# A nanobody against an Ltp-like HTH domain protein

The target is the putative host cell surface-exposed lipoprotein Ltp-like HTH region domain-containing protein from Microlunatus sp. Gsoil 973.

Target sequence: MGGMSKKGLIDQLSSPYGEGFDRADAKFAVNHITVNWNHQAALSAESYLEMGGMSESALIDQLHSPYGEQFTLKQARYGAHYAYTHH

Starting nanobody: QVQLVESGGGLVQAGGSLRLSCAASRSDVTLELMGWYRQAPGKQRELVADIKRLGRTRYADSVKGRFTIARDNAKNTAYLQMNSLKPEDTAVYYCNAKALIDGVQDLWGQGTQVTVSS

Folding the sequences together gives this model.
Amino acid sequence: MGGMSKKGLIDQLSSPYGEGFDRADAKFAVNHITVNWNHQAALSAESYLEMGGMSESALIDQLHSPYGEQFTLKQARYGAHYAYTHH
Amino acid sequence: QVQLVESGGGLVQAGGSLRLSCAASRSDVTLELMGWYRQAPGKQRELVADIKRLGRTRYADSVKGRFTIARDNAKNTAYLQMNSLKPEDTAVYYCNAKALIDGVQDLWGQGTQVTVSS
């Protein structure tokens, strides 16, 4: 449903509890695909807004959190702002 | 404060099923990652499964295909459906949640015994 951050995808691919790929291979693969990470952050932000009201600052925190979506702060700000202005 | 209330453990024969539940004592708290760890006597605690708030899951290799984790965000509750249980699954299962309360707080349940007899 929601988007996935670069770090989140690398972690999912390389975690023994995820796909279990070697971390260097996962980083290589993810760094060589074309993805609009800002758009992924917007998709994630929209998913969070669908679950209930959140302030834009709370949404940024959720998108950036290491236990949330793990977007960079710049991507989290972009995604949260986009979701608030386009929903 | 916020507590995790666990239920669903017990004694079951090999091949059987159990469903564990873990609910936060308050619904107005944001829970990020939720999951279960287990610890058998004399063993180190290990992650069994976890689930992010938007539903992405991870599983230990030893339980993939047999266990399913799910969550209901409206109820701040996670569920672990445990099928095809084996004696090796015998352990105390601990619910864990990362709560967003004045920064990130680690919450742990009291633990639920699961015993799988042969």
């Amino acid at each position: 449903m929601g988007g996935m951050s670069k770090k989140g995808l690398i972690d999912q691919l390389s975690s023994p509890y995820g796909e279990g790929f070697d971390r260097a291979d996962a980083k290589f693969a993810v760094n060589h695909i074309t993805v609009n990470w800002n758009h992924q952050a917007a998709l994630s932000a929209e998913s969070y807004l669908e679950m209930g009201g959140m302030s834009e600052s709370a949404l940024i925190d959720q998108l950036h959190s290491p236990y949330g979506e793990q977007f960079t702060l710049k991507q989290a700000r972009y995604g949260a702002h986009y979701a608030y202005t386009h929903h | 404060q916020v507590q995790l209330v666990e239920s669903g453990g017990g004694l079951v024969q090999a091949g059987g099923s159990l469903r564990l539940s873990c609910a936060a004592s308050r619904s107005d708290v944001t829970l990020e990652l939720m999951g279960w760890y287990r610890q058998a006597p004399g063993k180190q605690r290990e992650l069994v499964a976890d689930i992010k708030r938007l539903g992405r899951t991870r599983y230990a290799d030893s339980v993939k295909g047999r266990f399913t984790i799910a969550r209901d965000n409206a109820k701040n509750t996670a569920y672990l459906q445990m099928n095809s249980l084996k004696p090796e699954d015998t352990a105390v299962y601990y619910c864990n949640a990362k709560a967003l309360i004045d920064g990130v707080q680690d919450l742990w349940g009291q633990g639920t015994q699961v015993t799988v007899s042969s």

All the structures and effects on binding described here are computed predictions, not measurements.

## CDR2 and the target's Y48 and Y17

The first trial evaluates L54Y/K98V/L100Y in the binder (numbered sequentially along the chain), and the predicted effect on binding is unfavorable. In the starting design, L54 of CDR2 nestles among the target's S47, Y48, M51 and E69. In CDR3, K98 lies against target Y67 and L100 grazes target Q62. The variant cannot be placed reliably, so its contacts are unknown and no single replacement can be blamed. The starting design remains the running best.

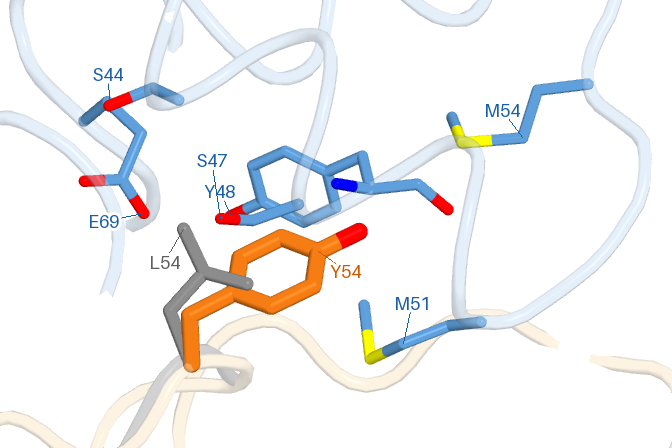
L54Y laid onto the earlier design's pose, with the old side chain in gray, the new one in orange and target residues including S47, Y48, M51 and E69 in blue. Throughout, dashed lines are the polar contacts of just the one model drawn; a bond that most other predictions lack is treated as absent in the text.

For the K52Q/R58T/Y59I variant, binding is expected to deteriorate. In the running best, K52 hydrogen-bonds to the target's Q70 and G68 backbone, while R58 rests on target Y17 and Y59 pairs with that tyrosine backbone to backbone. No dependable pose emerges for the variant. The shorter, uncharged side chains at 52 and 58 may fail to reach their partners.

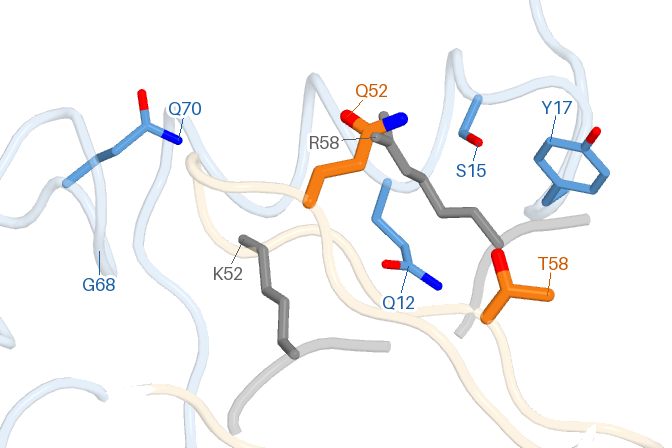
R58T and K52Q, with target residues Y17, G68 and Q70.

In the R53P variant, modelled recognition of the target is better. The CDR2 arginine lies against the target's Y48 and M51 and hydrogen-bonds to its Q62. Proline keeps only the Y48 contact, but binder L33 gains a backbone-to-backbone hydrogen bond with target Y67. Because proline restricts the backbone, it may settle the loops in a way that outweighs the lost contacts. R53P is carried forward.

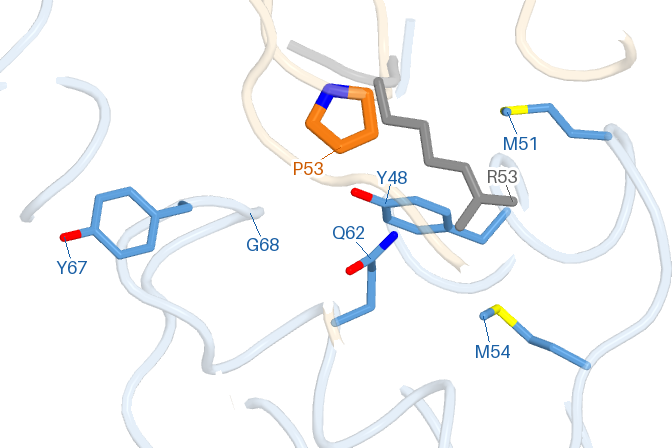
R53P, with target residues Y48, M51, Q62 and Y67.

Y59I is evaluated alone on the new running best, and the computed call is neutral. The backbone hydrogen bond from binder Y59 to target Y17 disappears, leaving isoleucine with only a glancing contact. That bond therefore seems dispensable here, which hints that the earlier K52Q/R58T/Y59I result owes more to position 52 or 58. The running best keeps Y59.

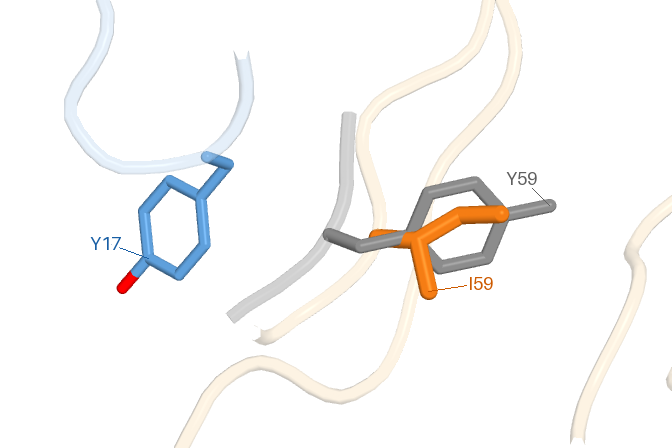
Y59I beside target Y17.

For the R58N/Y59F variant, predicted binding deteriorates. Asparagine still meets target Y17, as arginine does, while phenylalanine loses the backbone bond and only brushes that residue. Y59I gives up the same bond without a penalty, so suspicion falls on the short, neutral asparagine, although this trial does not isolate it.

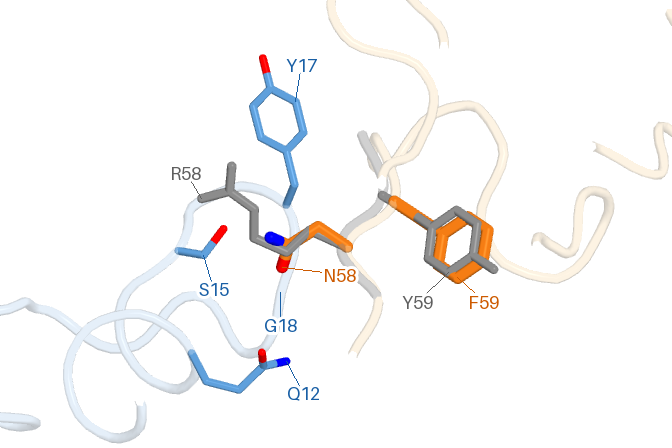
R58N and Y59F, with target residues Q12, S15, Y17 and G18.

In the L54Y/R56W/R58V variant, recognition is predicted to be far poorer. Binder R56 normally hydrogen-bonds to the backbone of the target's G2 and G3 and leans on its M4, while L54 and R58 meet the target around Y48 and Y17, respectively. The variant has no trustworthy placement. Aromatic rings at 54 and 56 could crowd the interface, and valine lacks arginine's reach.

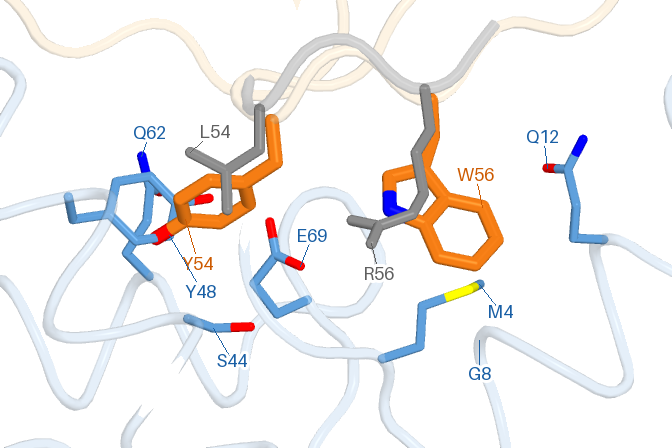
L54Y and R56W laid onto the earlier design's pose, with target residues M4, Q12, Y48 and E69.

## CDR1 and CDR3 around the target's Y67

E32Y/K98W/L100S is evaluated next, and the predicted effect is strongly unfavorable. E32 in CDR1 hydrogen-bonds to target S65 and lies against target Q62 and Y67. Binder K98 also touches Y67, and L100 skims the target's D61 and Q62. The new contacts cannot be read with confidence, but there may be too little room for more large rings around Y67.

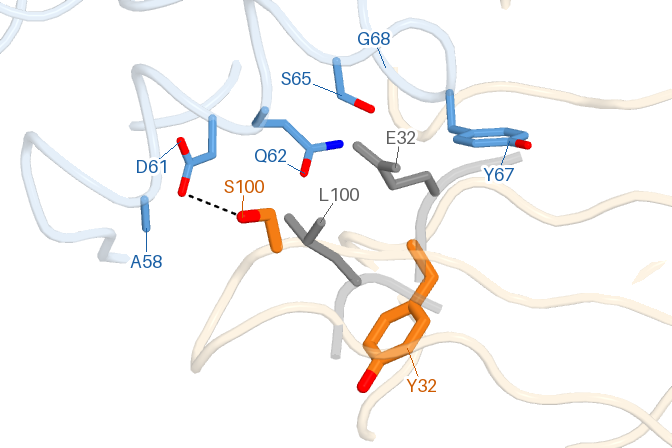
L100S and E32Y, with target residues D61, Q62, S65 and Y67.

For the E32K/L100I/V104I variant, binding is expected to deteriorate sharply. Lysine reverses the charge at 32 and cannot accept a side-chain hydrogen bond from target S65 as glutamate can. The isoleucines are chemically milder replacements, one at the fringe of the interface and one where V104 meets target Y67. Charge reversal is the natural suspect, but there is no reliable pose to check it against.

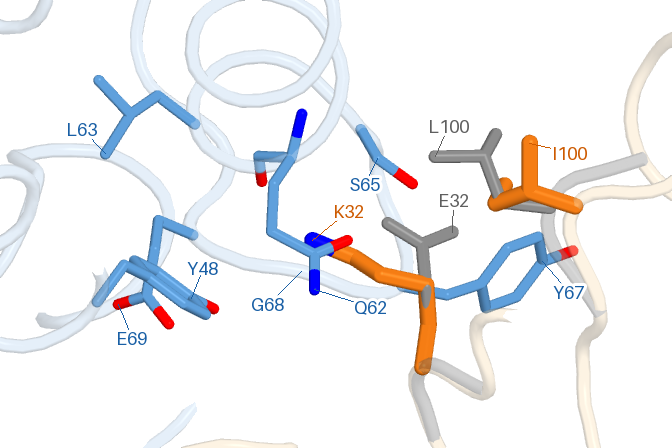
E32K and L100I laid onto the earlier design's pose, with target residues Q62, S65, Y67 and E69.

## The target's Y17 and Y67 loops

In the R58K/Y59M variant, computed recognition is better. Lysine preserves arginine's positive charge and its contact with target Y17, and it also reaches the target's Q12 and S15. Methionine retains the backbone pairing with Y17. The broader contact at 58 is a plausible source of the gain, though neither replacement is tried alone. Both join R53P in the running best.

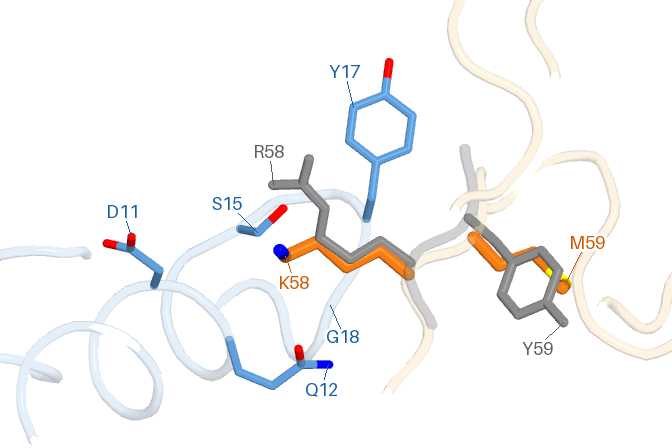
R58K and Y59M, with target residues Q12, S15 and Y17.

When L33S/L54M is evaluated, the computed call is strongly unfavorable. L33 in CDR1 both rests against target Y67 and pairs with its backbone, and L54 occupies the patch around target Y48 and M51. The variant finds no convincing pose. Serine removes nonpolar surface and methionine trades a compact branch for a flexible chain, so either could loosen the fit.

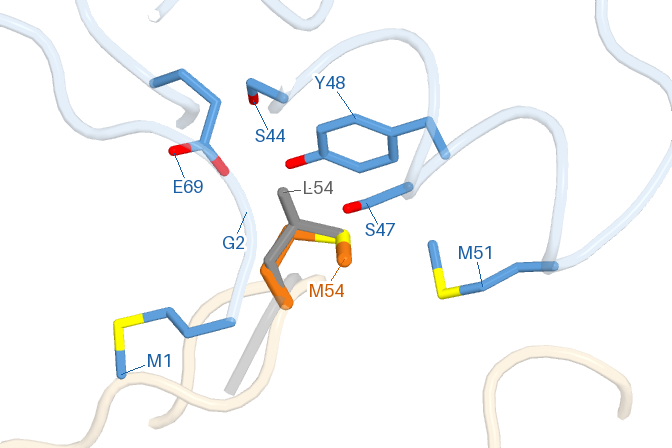
L54M, with target residues S44, S47, Y48, M51 and E69.

For the E32S variant, predicted binding deteriorates greatly. Since this replacement comes alone, the loss belongs to position 32. Glutamate bonds to target S65 and contacts target Q62 and Y67, whereas the serine variant cannot be placed with confidence. With the surrounding loops as they stand, serine apparently cannot make up for those contacts.

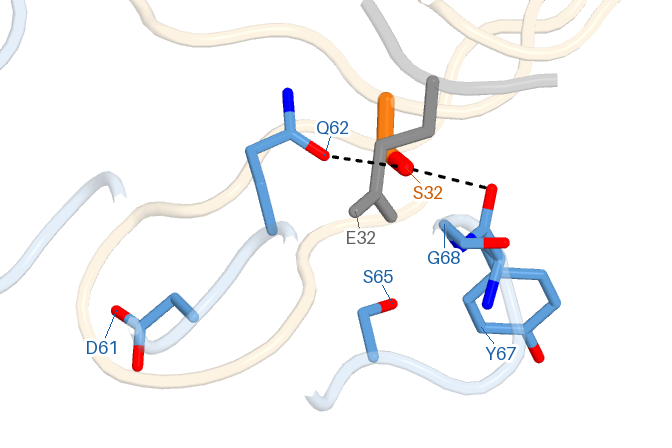
E32S, with target residues Q62, S65, Y67 and G68.

In the L33I/M59Y variant, modelled recognition is poorer. Isoleucine keeps leucine's packing and backbone bond with target Y67, and the restored tyrosine keeps the backbone bond with target Y17. The visible loss is next door, where binder K58 no longer touches target S15. M59 may help position that lysine, but the contacts explain little of this result.

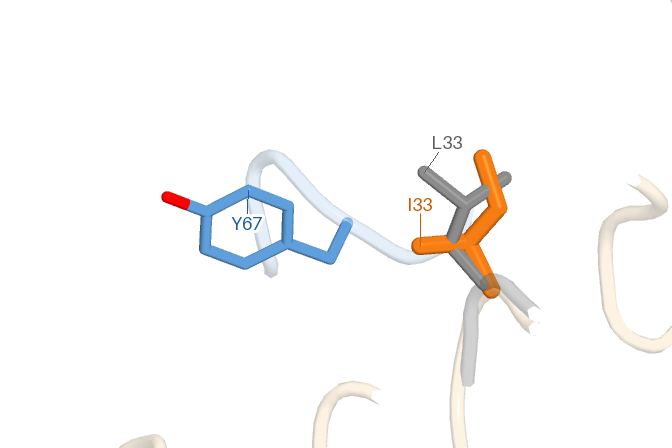
L33I beside target Y67.

K52F/R56K is evaluated, and the predicted effect on binding is strongly unfavorable. Phenylalanine's side chain cannot donate the hydrogen bonds that K52 makes to the target's G68 backbone and Q70. Lysine at 56 stays positive but lacks arginine's forked tip, which suits the target's G2 and G3 backbone. With no dependable pose, the loss of polar chemistry at 52 is only a likely explanation.

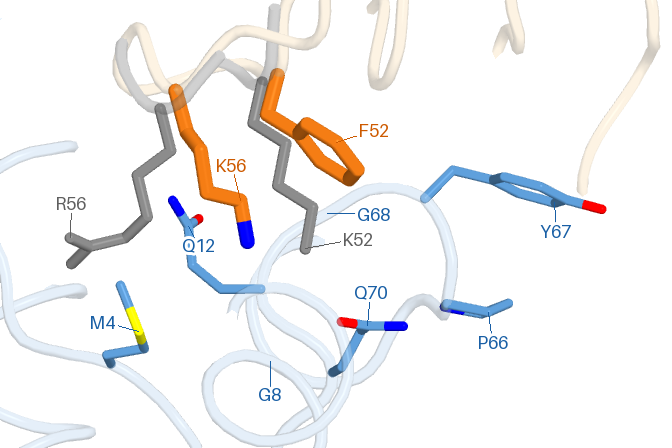
R56K and K52F, with target residues M4, Y67, G68 and Q70.

## The target's Q62 and the surrounding surface

For the T30N/E32S/V104T variant, binding is predicted to improve. In CDR1, T30 only grazes target Q62, whereas N30 hydrogen-bonds to it and to the target's A58 backbone. S32 exchanges glutamate's bond to target S65 for bonds to Q62 and the backbone of Y67 and G68, while still resting on Y67. In CDR3, T104 touches target Y67 as valine does. All three replacements enter the running best.

The neighbors adjust too. The binder's L31 backbone gains a bond to target Q62, and L100 settles against target Q62 and S65. Meanwhile L33 loses its backbone bond to target Y67, L54 its contact with target S44, and R56 its bond to target G2. Recall that E32S alone is very damaging. Its effect evidently depends on its companions, perhaps because N30 holds CDR1 where a short serine can reach the target, although a role for T104 cannot be excluded.

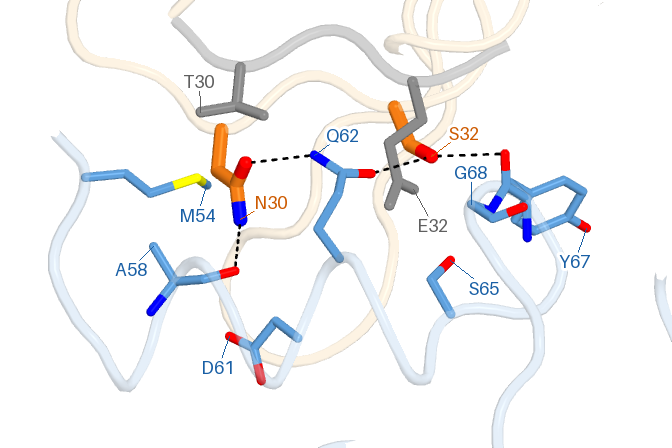
E32S and T30N, with target residues A58, Q62, Y67 and G68.

In the S32L variant, predicted recognition is far poorer. Leucine has no hydroxyl to sustain serine's hydrogen bonding around target Q62, Y67 and G68, and the variant yields no reliable pose. The site appears tight and polar, so both the added bulk and the missing polar group probably matter.

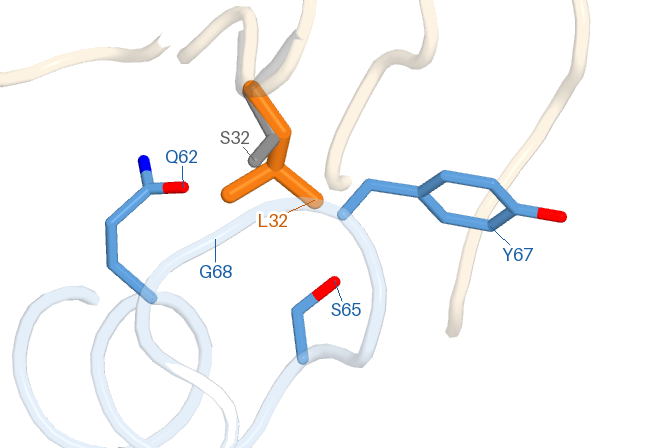
S32L laid onto the earlier design's pose, with target residues Q62, S65, Y67 and G68.

L33I/K98E/L100W is evaluated, and the computed call is strongly unfavorable. Binder L33 and K98 both flank target Y67, and L100 now fits against the target's D61, Q62 and S65. Tryptophan may be too large for that spot, and glutamate reverses the charge at 98. The variant's placement is uncertain, and these effects cannot be separated from that of L33I.

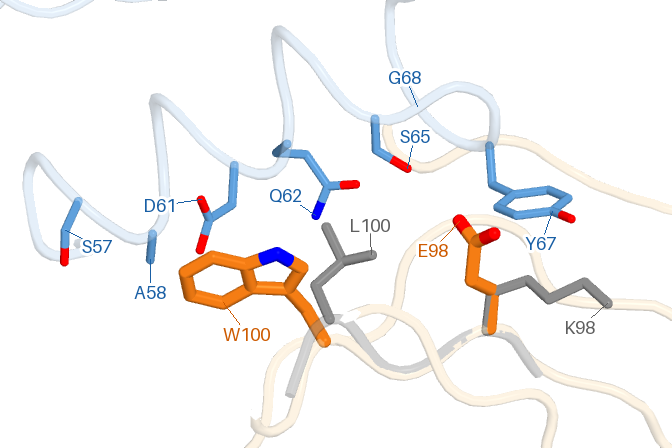
L100W and K98E laid onto the earlier design's pose, with target residues D61, Q62, S65 and Y67.

For the L54Y/K58W/T104I variant, binding is expected to deteriorate severely. These replacements enlarge the side chains facing target Y48, Y17 and Y67, respectively, and no credible pose results. Every variant containing L54Y fares worse, which is consistent with a site sized for leucine, but that replacement never appears alone.

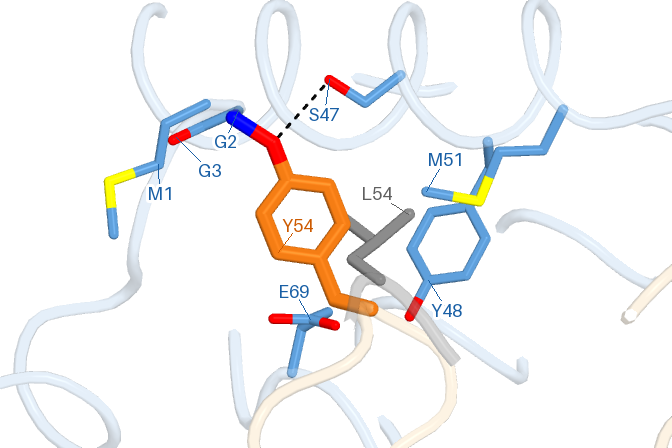
L54Y, with target residues S47, Y48, M51 and E69.

In the N30D variant, modelled recognition is far poorer. Aspartate loses asparagine's bonds to the target's A58 backbone and Q62, and merely skims target M54 and A58. Binder L100 also leaves target S65, and the return of L33's backbone bond to target Y67 does not compensate. The two side chains are nearly the same size, so chemistry is the likely cause: an amide can donate a hydrogen bond to a backbone carbonyl, and a carboxylate cannot.

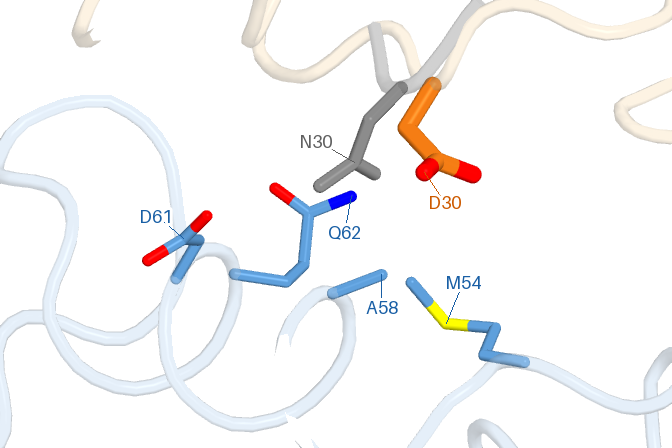
N30D, with target residues M54, A58, D61 and Q62.

L31E is evaluated, and the predicted effect is strongly unfavorable. Glutamate keeps the backbone bond to target Q62 and adds a contact with target M54. Binder L54, R56 and T57 also gain contacts, with target S44, G3 and Q12, respectively. However, N30 loses its bonds to target A58 and Q62, and S32 loses its own bond to Q62. That network seems to be worth more than the scattered gains.

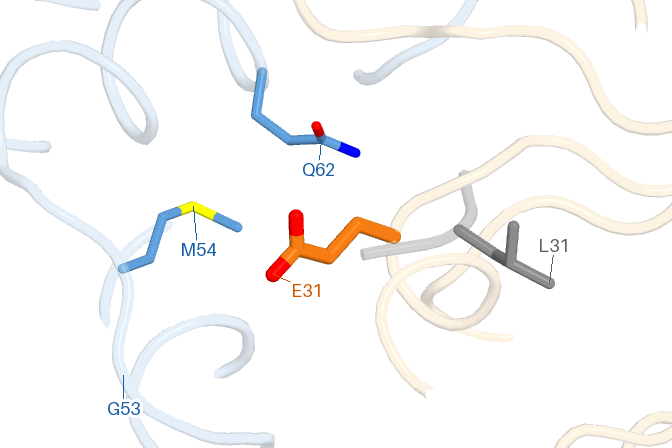
L31E, with the old binder laid onto the new pose beside target residues G53, M54 and Q62.

## The whole interface

The overall best design carries T30N/E32S/R53P/R58K/Y59M/V104T. Its predicted binding is far better than that of the starting nanobody, and its interface is modelled with confidence.

Final sequence: QVQLVESGGGLVQAGGSLRLSCAASRSDVNLSLMGWYRQAPGKQRELVADIKPLGRTKMADSVKGRFTIARDNAKNTAYLQMNSLKPEDTAVYYCNAKALIDGTQDLWGQGTQVTVSS

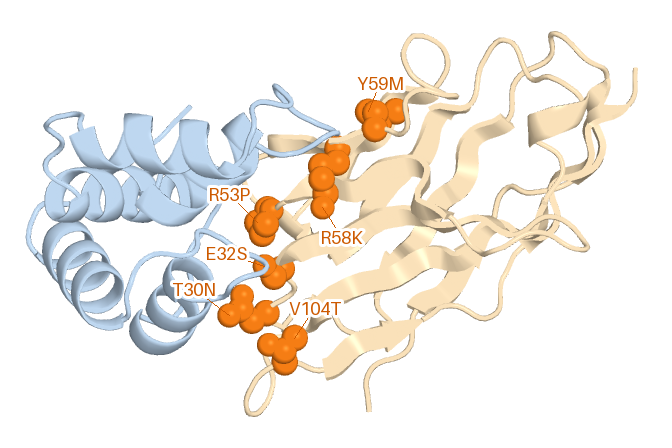
The final complex, with the target in pale blue, the binder in pale orange and the side chains that differ from the start as orange spheres.

The predictions favor a binder whose CDR1 hydrogen-bonds to the target's Q62 and to the backbone of its A58, Y67 and G68. That calls for a neutral amide at binder position 30, leucine in preference to glutamate at 31, and a small polar serine at 32. Serine is favored only in the company of N30 and T104, so the three are best kept together. Binder L33, K98 and T104 surround target Y67, while L100 covers target D61, Q62 and S65.

In CDR2, the predictions favor proline at 53 against target Y48. On the less direct evidence of combined replacements, they also favor leucine at 54 beside it, a hydrogen-bonding lysine at 52 toward target G68 and Q70, arginine at 56 on target M4, and a long, positive lysine at 58 on target Y17. Position 59 appears more tolerant.

They disfavor acidic side chains at binder positions 30 and 31, leucine at 32, and combinations that bring large aromatic rings into positions 32, 52, 54, 56, 58, 98 or 100. Extra contacts elsewhere are a poor predicted trade when they cost the hydrogen bonds around the target's Q62.